The target is a transcriptional regulator from Pseudomonadota: MARKTKEESQKTRDGILDAAERVFLEKGVGTTAMADLADAAGVSRGAVYGHYKNKIEVCLAMCDRAFGQIEVPDENARVPALDILLRAGMGFLRQCCEPGSVQRVLEILYLKCERSDENEPLLRRRELLEKQGQRFGLRQIRRAVERGELPARLDVELASIYLQSLWDGICGTLAWTERLRDDPWNRAERMFRAGLDSLRSSPYLLLADA

The starting binder is an antibody Fv: VH: QVQLQESGPGLVKPSETLSLTCTVSGFSILFGQWHWVRQAPGKGLEWLGVIGAFGTTRYNTPFTSRLTISVDTSKNQFSLKLSSVTAADTAVYYCARSNLGALKHWGQGTLVTVSS VL: EIVLTQSPDFQSVTPKEKVTITCRASQSERINIHWYQQKPDQSPKLLIKHATDLASGIPSRFSGSGSGTDFTLTINSLEAEDAATYYCQQYYNLLGTFGQGTKLEIK

Predicted complex (target, then binder):
């Protein structure tokens, strides 16, 4: 009963999550049924219900598996704060846009998760992820100002919004267009570096004189 | 530097619930899987369980009835509750972060003594 | 459930010797073995990940090998600071297990 049953349960659980990545990406969260997941995983509907109470629980576990693979830089590293931003920004671009489980799960969470009461737990997690990204950026820009890396009168909140907007645009360009097909990662990095340089020099990101 | 710091009472009475919190700095708790590991005095490492930021948990089999691991993403913290403790639960408790299965970041550990 | 059995439990060693510690898993499928060093009153420290990959900042005298059910940690030319307890750990699909440990002491 013990080892083989538990090992078989682990294989079935992973198989269900592998199927979830494919099915949710194709059909969206709202239109997927537990039977669709069972069929794609090659198991009975009862086997899926033995592991997960509903499709939202499957989706949450799918997200946890993918997010456990993500690498991020240490935001407290003893390097310039702008270097931490660059490393984090480029690291996330690679993980969001390179083919794989992380890319599929992020696409599902952001593009295939319709607004509904049923999807509310997923939408809440999406909102928390966005808020943490904004807070991370804001912290590093504030540190950069405090350390003299950026102008003392920088409008930190606007700069954070600007940089996030630029990052989102680069990500979308890499993921859904062919505009960067020639040397995409180097050119994406150059675009992001140009944004960081703008924080140093643009008069349009400074606080207004009161 | 990524830092994990355990906190909670160092002394717990038998039959009560042991409760610890791990505060994570240097990393967002959204990225990674978060473990509790303990070590009884003079003994080896014992894996207790893991949680992801979306709430998925797995517990070591002997603890499935007594162990609860939870996460608070807004505080960048995760927590352990172990119910119905006995002297056998006296140990140093570590929190740790894994990426791709390897426990790369460890807290300093906190001794919890179960005694009357 | 996978049981990890380390050998030996204890070894008294001389500096500059080659030391070999083994870890045997009760099952072979999809086992990722990691190795940790723990010095007295310290947290464990990752040495080797995925059976063979040296962790960042770890001296090259440490190496890992093996596959299937049998894994080995090797210290080529032991140094006095390597006196510690060593643990193997498997991690598969959110389930972790540690071996019982191997204590190395300097003669």
């Amino acid at each position: 009963m013990a080892r083989k049953t538990k090992e078989e349960s682990q294989k079935t659980r992973d198989g269900i999550l592998d199927a979830a990545e494919r099915v949710f990406l194709e059909k969206g969260v709202g239109t997927t049924a537990m039977a669709d997941l069972a069929d794609a995983a090659g198991v009975s509907r009862g086997a899926v219900y033995g592991h997960y109470k509903n499709k939202i629980e499957v989706c949450l576990a799918m997200c946890d598996r993918a997010f456990g693979q993500i690498e991020v830089p240490d935001e407290n590293a003893r390097v310039p704060a702008l270097d931490i931003l660059l490393r984090a920004g480029m690291g996330f671009l690679r993980q969001c846009c390179e083919p794989g489980s992380v890319q599929r799960v992020l696409e599902i969470l952001y593009l295939k998760c319709e607004r509904s009461d049923e999807n509310e737990p997923l939408l809440r997690r999406r909102e928390l992820l966005e808020k943490q990204g904004q807070r991370f950026g804001l912290r590093q820009i504030r540190r950069a100002v405090e350390r003299g890396e950026l102008p003392a009168r920088l409008d930190v909140e606007l700069a954070s919004i600007y940089l996030q907007s630029l990052w989102d645009g680069i990500c979308g360009t890499l993921a859904w267009t062919e505009r960067l097909r020639d040397d995409p990662w180097n050119r994406a990095e150059r675009m992001f570096r140009a944004g960081l340089d703008s924080l140093r020099s643009s008069p349009y990101l400074l606080l207004a004189d009161a | 530097q990524v830092q994990l710091q355990e906190s909670g009472p160092g002394l717990v009475k038998p039959s009560e619930t042991l409760s610890l919190t791990c505060t994570v700095s240097g990393f967002s708790i959204l990225f990674g899987q978060w473990h509790w590991v303990r070590q009884a005095p003079g003994k080896g490492l014992e894996w207790l369980g893991v949680i992801g930021a979306f709430g998925t948990t797995r517990y070591n089999t002997p603890f499935t009835s007594r162990l609860t691991i939870s996460v608070d993403t807004s505080k960048n913290q995760f927590s352990l509750k172990l119910s119905s403790v006995t002297a056998a639960d006296t140990a140093v408790y570590y929190c740790a972060r894994s990426n791709l299965g390897a426990l790369k970041h460890w807290g300093q550990g906190t001794l919890v003594t179960v005694s009357s | 459930e996978i049981v990890l059995t380390q050998s030996p439990d204890f070894q008294s060693v001389t500096p500059k010797e080659k030391v070999t510690i083994t870890c045997r898993a009760s099952q072979s499928e999809r086992i990722n073995i990691h190795w940790y060093q723990q010095k007295p009153d310290q947290s464990p420290k990752l040495l080797i990940k995925h059976a063979t990959d040296l962790a960042s900042g770890i001296p090259s005298r440490f190496s890992g090998s093996g596959s299937g059910t049998d894994f080995t940690l090797t210290i080529n030319s032991l140094e006095a600071e390597d006196a510690a307890t060593y643990y193997c750990q498997q991690y598969y699909n959110l389930l972790g297990t540690f071996g019982q440990g191997t204590k190395l002491e300097i003669k």

Binder residues are marked HC (heavy chain) or LC (light chain) and numbered sequentially along each chain; unmarked residues are the target's. The site is mostly helical. HC loops meet Asp64 and a hydrophobic patch around Phe67, Val72 and Leu129, while the LC lies along the helix bearing Lys6, Gln10 and Asp14. All structures and effects on binding here come from computation, not experiment. Each variant is made from and compared with the working design, the best so far.

Problem: Should I expect HC Gly32Leu to leave binding intact, or change it?

Solution: Expect a change for the worse. HC Gly32, in CDR-H1, only grazes Phe67 and Gly68, and the leucine variant cannot be placed reliably. A larger side chain may not fit with the loop seated as it is.

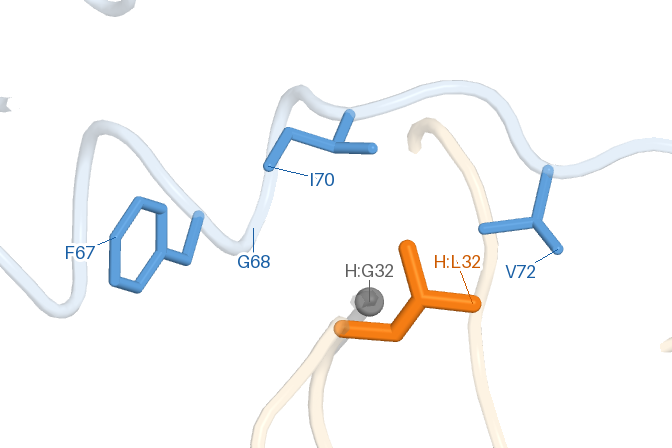
HC Gly32Leu near Phe67, Gly68 and Val72, with the old residue gray, the new one orange and the target blue. Each close-up shows one of several predicted models, with close polar atoms joined by dashes; the text counts only contacts that most of the models share.

Problem: Explain whether HC Phe31Asn + HC Gln33Ser gains or loses affinity.

Solution: It loses much of its predicted affinity. In CDR-H1, HC Phe31 nestles among Phe67, Ile70, Val72, Phe92 and Leu129, while HC Gln33 rests on Gly68. No dependable pose emerges. Polar asparagine probably suits that greasy patch poorly, though either substitution could contribute.

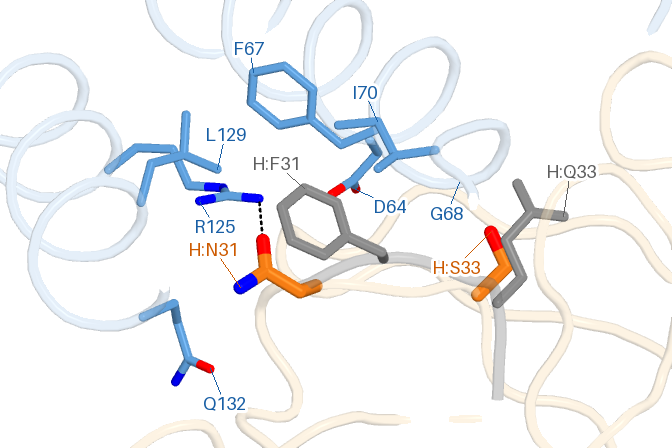
HC Phe31Asn + HC Gln33Ser beside Phe67, Gly68, Ile70 and Leu129.

Problem: Choose one label for HC Phe31His + LC Tyr92Gln: beneficial, detrimental, or neutral.

Solution: Detrimental, by prediction. Histidine keeps a ring at HC 31 but brings polar nitrogens to a hydrophobic spot. LC Tyr92, in CDR-L3, only brushes Gln10, Lys11 and Asp14. The variant's placement is uncertain, and the two effects cannot be separated.

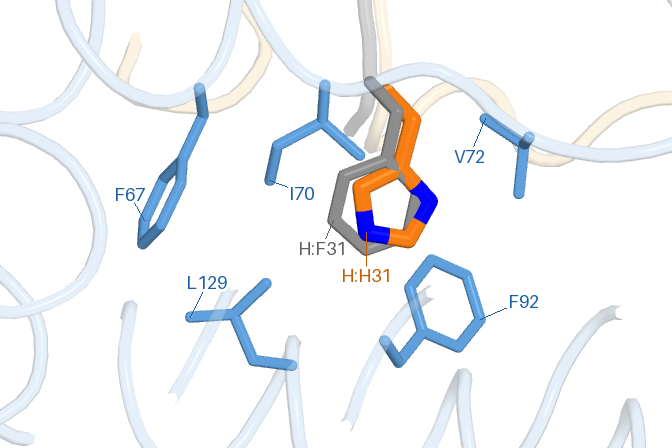
HC Phe31His among Phe67, Ile70, Val72, Phe92 and Leu129.

Problem: Does HC Thr56Arg leave binding intact?

Solution: No, it severely impairs predicted binding. HC Thr56, in CDR-H2, lies against Asp64 and hydrogen-bonds to it through both backbone and side chain. Arginine offers a complementary charge yet yields no trustworthy pose, suggesting that a short hydroxyl-bearing side chain fits this carboxylate better.

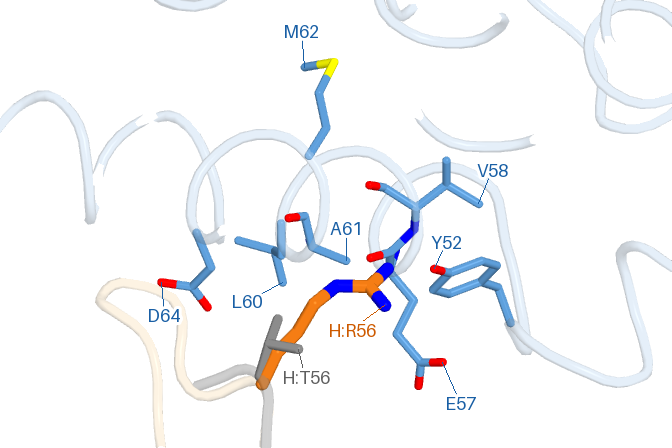
HC Thr56Arg laid onto the working design's pose, near Leu60, Ala61 and Asp64.

Problem: Would you tell me whether HC Gly55Val binds more tightly or more loosely than the working design?

Solution: Far more loosely, the model predicts. The backbone of HC Gly55 also hydrogen-bonds to Asp64. Branched valine may crowd or distort this CDR-H2 turn, although there is no reliable structure to show it.

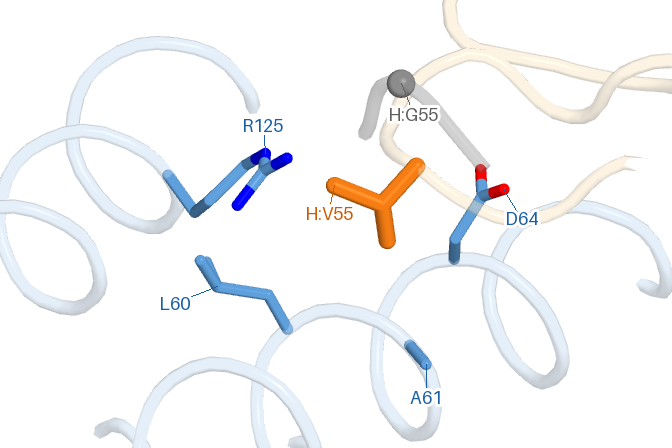
HC Gly55Val beside Leu60, Ala61, Asp64 and Arg125.

Problem: Can you tell me whether HC Ser28Thr + HC Gly52His improves or worsens binding?

Solution: It greatly worsens computed binding. HC Ser28 in CDR-H1 hydrogen-bonds to Gln132, and HC Gly52 in CDR-H2 skims Asp64. The new contacts are unresolved. Threonine retains a hydroxyl, whereas histidine adds bulk near Asp64, so crowding is plausible but unproven.

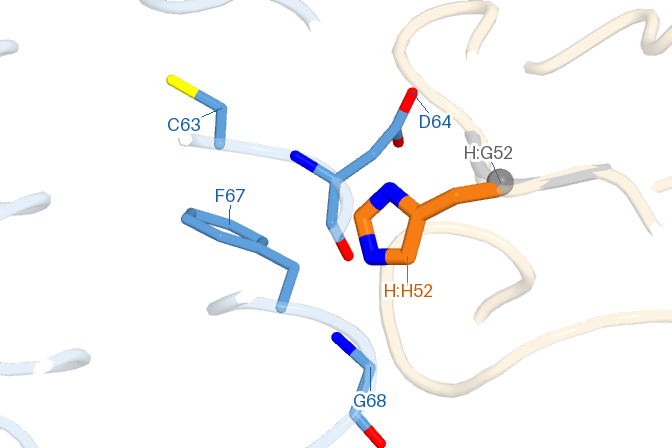
HC Gly52His laid onto the working design's pose, near Cys63, Asp64 and Phe67.

Problem: Should I expect HC Leu30Val + HC Thr56Ala to preserve binding, or change it?

Solution: Expect a large change for the worse. HC Leu30, in CDR-H1, leans on Leu128, Leu129 and Gln132. Valine has less reach, and alanine removes the hydroxyl that HC Thr56 offers Asp64. Either loss might explain why no convincing pose is found.

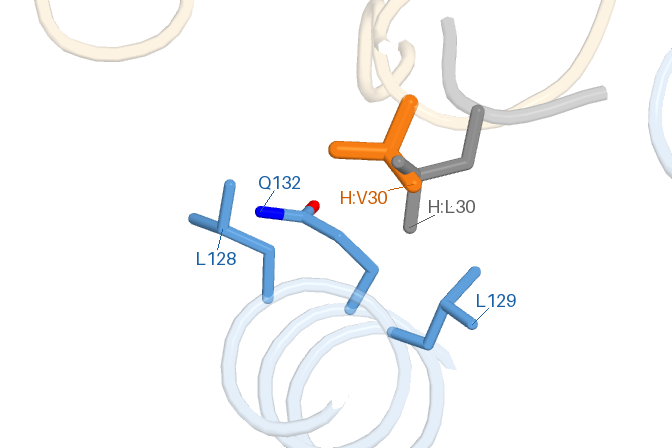
HC Leu30Val beside Leu128, Leu129 and Gln132.

Problem: Explain whether HC Phe31Met + HC Thr56Gln gains or loses affinity.

Solution: It loses heavily in modelled affinity. Methionine is hydrophobic but lacks the flat ring that meets Phe67 and its neighbours, while glutamine may overshoot Asp64. With no settled pose, the blame cannot be divided.

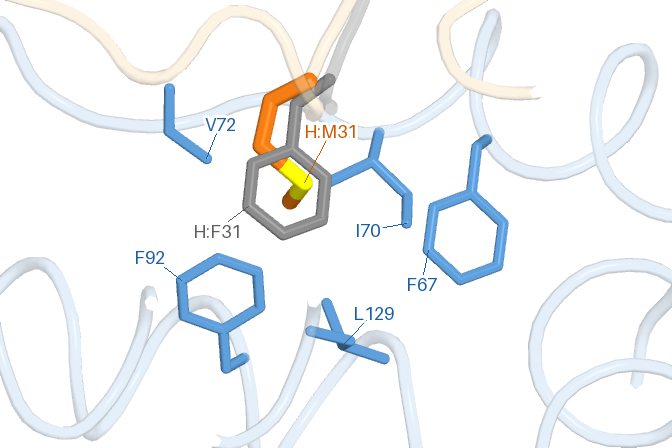
HC Phe31Met laid onto the working design's pose, among Phe67, Ile70, Phe92 and Leu129.

Problem: Choose one label for HC Leu30Ser + HC Ala53Leu: beneficial, detrimental, or neutral.

Solution: Strongly detrimental, as computed. Serine gives up the hydrophobic bulk facing Leu128 and Leu129, and leucine enlarges a CDR-H2 residue whose backbone bonds to Asp64. Either could hurt, but the complex is too uncertain to say. The starting binder remains the working design.

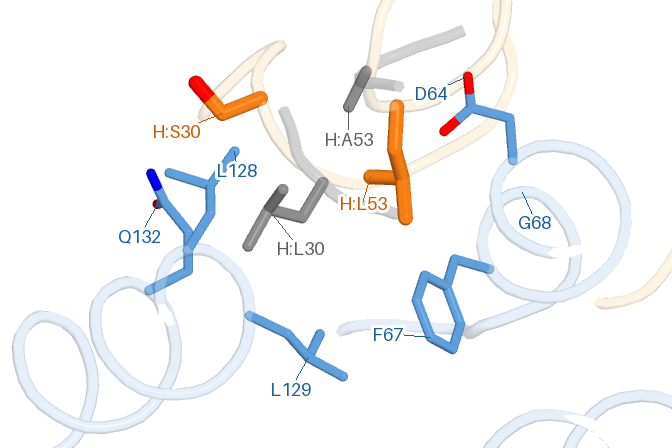
HC Leu30Ser + HC Ala53Leu near Asp64, Phe67, Leu128 and Leu129.

Problem: Does LC Asn93Asp leave binding intact?

Solution: Yes, and it greatly improves predicted binding. In CDR-L3, asparagine touches and hydrogen-bonds to Gln10 and Asp14. Aspartate instead lies against Thr12 and Arg13, bonding to the Arg13 backbone. Attraction to that arginine may outweigh repulsion from nearby Asp14. Elsewhere, HC Ser28 gains packing against Gln132 and HC Asn99 loses its packing against Glu71. This variant becomes the working design.

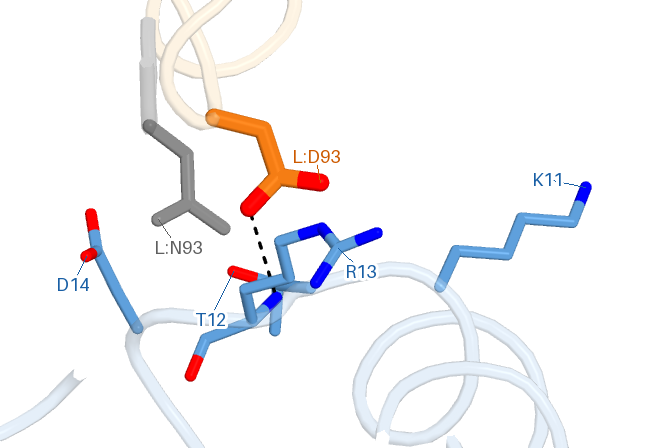
LC Asn93Asp near Thr12, Arg13 and Asp14, with the old binder laid onto the new pose.

Problem: Would you say HC Leu103Phe + LC Leu54Pro binds more tightly or more loosely?

Solution: Neither; it is predicted to bind about as well. These positions, in CDR-H3 and CDR-L2 respectively, make no lasting contact with the target before or after. The pair is not carried forward.

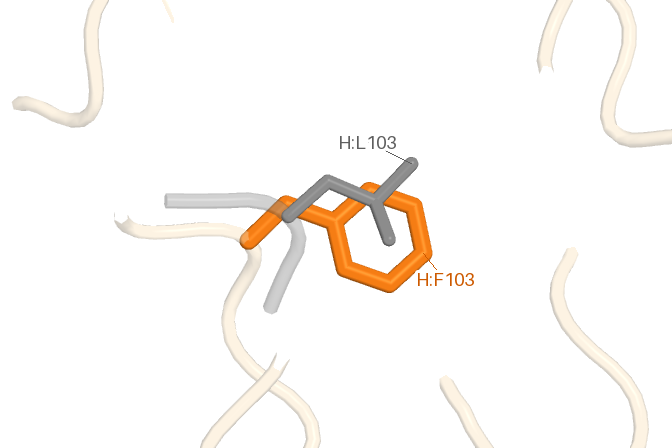
HC Leu103Phe, with no target residue close enough to draw.

Problem: Can you tell me whether HC Phe31Leu improves or worsens binding?

Solution: It sharply worsens modelled binding. Leucine still reaches Ile70 and Phe92 but loses Phe67, Val72 and Leu129, and HC Asn99 loses its hydrogen bond to the Gly68 backbone. In this pose, the patch seems to need the ring's breadth as well as its hydrophobicity.

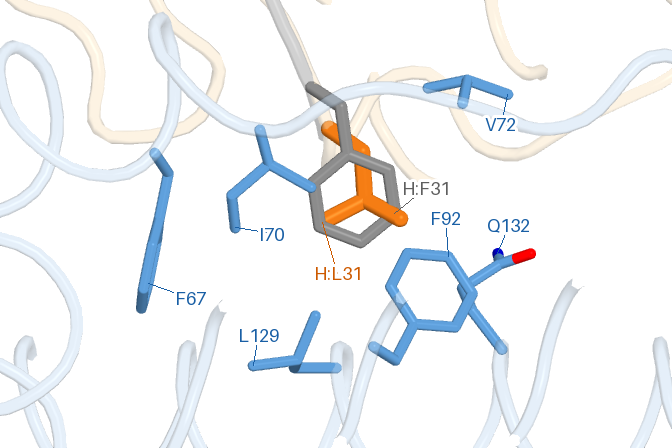
HC Phe31Leu among Phe67, Ile70, Val72, Phe92 and Leu129.

Problem: Should I expect HC Gly32Leu + HC Ser98Ala to leave binding intact, or change it?

Solution: Expect a change for the better. HC 32 trades a backbone hydrogen bond with Phe67 for leucine packing against Val72, while HC 98, in CDR-H3, gives up a faint touch on Gly68. The pose shifts: HC Phe31 leaves Phe67 and Ile70, HC Leu30 moves from Leu129 to Leu128, HC Phe54 picks up Leu129, and HC Arg58 hydrogen-bonds to Gln10.

HC Gly32Leu alone is unfavorable in the starting binder, so its effect apparently depends on context, perhaps HC Ala98, LC Asp93 or both. The pair joins the working design.

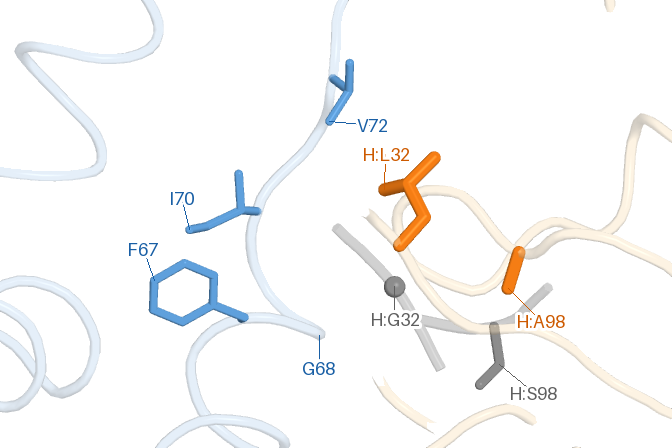
HC Gly32Leu + HC Ser98Ala near Phe67, Gly68, Ile70 and Val72.

Problem: Explain whether HC Phe54Lys + HC Leu100Asp gains or loses affinity.

Solution: It suffers a large predicted loss. HC Phe54, in CDR-H2, sits among Leu60, Cys63, Asp64, Phe67, Leu109, Arg125 and Leu129. HC Leu100, in CDR-H3, rests on Gln69 and Glu71. The variant has no credible pose. Lysine would bury charge in a largely nonpolar pocket and aspartate would face acidic Glu71, so both may contribute.

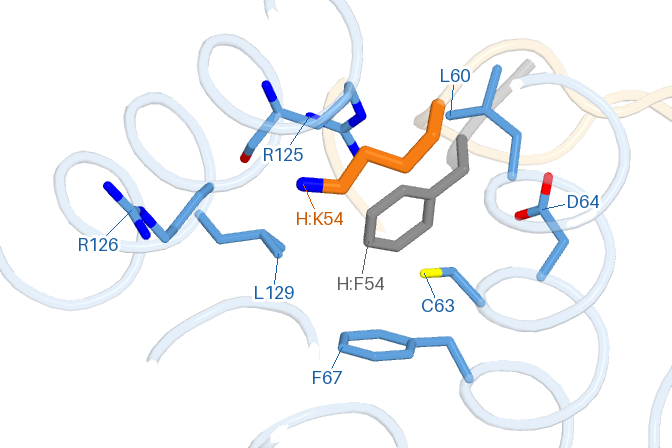
HC Phe54Lys laid onto the working design's pose, among Leu60, Phe67, Arg125 and Leu129.

Problem: Choose one label for HC Phe31Leu in the current working design: beneficial, detrimental, or neutral.

Solution: Neutral, by prediction. After the shift, HC Phe31 contacts Leu129 and Gln132, and leucine merely grazes Leu129. The ring has withdrawn from much of the hydrophobic patch, which probably explains why it now matters less. The working design keeps phenylalanine.

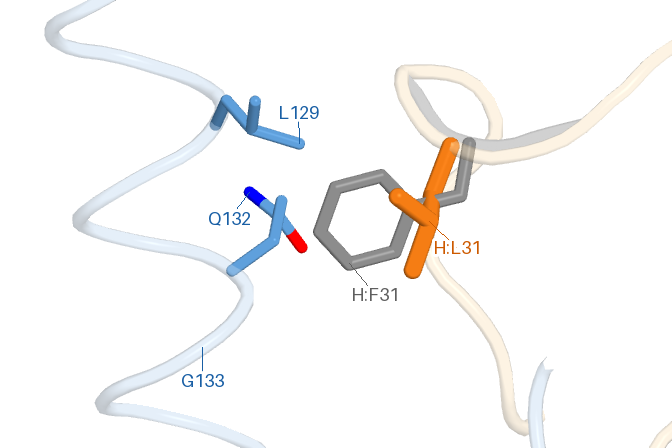
HC Phe31Leu beside Leu129, Gln132 and Gly133.

Problem: Does HC Leu30Trp + LC Glu29Leu leave binding intact?

Solution: No, it badly impairs computed binding. HC Leu30 touches Leu128 and bonds through its backbone to Arg125, whereas tryptophan lies against Phe92, Gln132, Gly133 and Phe136. HC Phe31 gains Phe92, a backbone bond to Arg125 passes from HC Ala53 to HC Phe54, and LC Asp93 loses a salt bridge with Arg13. LC 29, in CDR-L1, has no persistent contact either way. The bulky ring may unseat the binder, but its effect is not isolated.

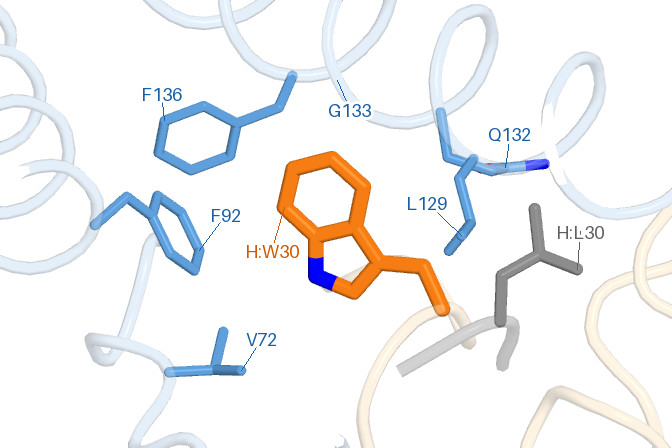
HC Leu30Trp near Phe92, Gln132 and Phe136, with the old binder laid onto the new pose.

Problem: Would you tell me whether HC Leu100Tyr + HC Leu103Phe binds more tightly or more loosely?

Solution: More tightly, the model predicts. Tyrosine keeps leucine's contacts with Gln69 and Glu71 and adds a backbone-to-backbone hydrogen bond with Ile70, while HC Gln33 gains a bond to the Phe67 backbone. HC 103 still makes no stable contact. A hydroxyl-bearing ring plausibly suits this polar surface, though HC Phe103 could help indirectly. Both substitutions are kept.

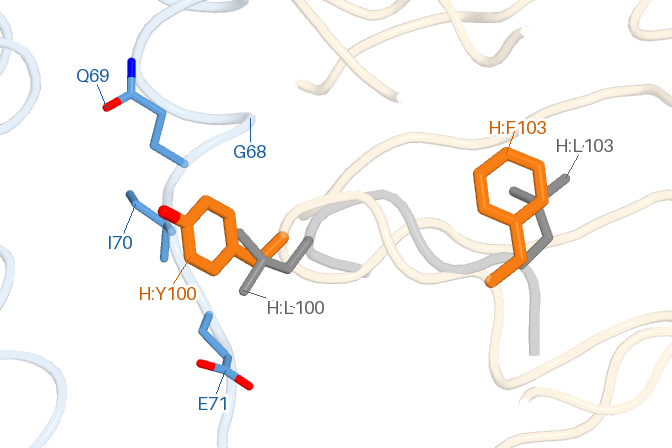
HC Leu100Tyr + HC Leu103Phe, shown with Gln69, Ile70 and Glu71.

The best design overall, predicted to bind far better than the start, carries HC Gly32Leu + HC Ser98Ala + HC Leu100Tyr + HC Leu103Phe + LC Asn93Asp: VH: QVQLQESGPGLVKPSETLSLTCTVSGFSILFLQWHWVRQAPGKGLEWLGVIGAFGTTRYNTPFTSRLTISVDTSKNQFSLKLSSVTAADTAVYYCARANYGAFKHWGQGTLVTVSS VL: EIVLTQSPDFQSVTPKEKVTITCRASQSERINIHWYQQKPDQSPKLLIKHATDLASGIPSRFSGSGSGTDFTLTINSLEAEDAATYYCQQYYDLLGTFGQGTKLEIK

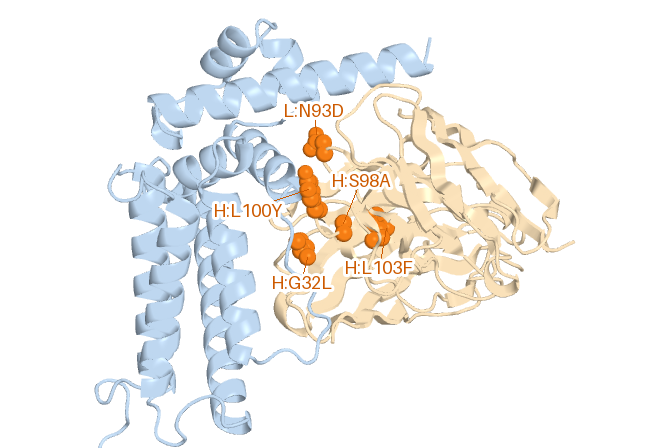
The final complex, target pale blue and binder pale orange, with side chains that differ from the start as orange spheres.

For this target, the predictions favor a CDR-H2 turn that surrounds Asp64 with backbone hydrogen bonds, with small residues at HC 52, 53 and 55, threonine at HC 56, and HC Phe54 filling the adjacent hydrophobic pocket. In CDR-H1 they favor nonpolar side chains facing Val72, Leu128 and Leu129: leucine at HC 30, phenylalanine at HC 31 (especially when it reaches Phe67), and leucine at HC 32 in the company of HC Ala98 and LC Asp93.

They also favor aspartate at LC 93, the clearest single gain, which finally hydrogen-bonds to Gln10 and rests against Arg65, and tyrosine at HC 100 along Gln69 to Glu71, tested together with HC Phe103. They argue against bulk around Asp64, polar or charged replacements at the hydrophobic contacts, and assuming that a substitution behaves the same once the pose shifts.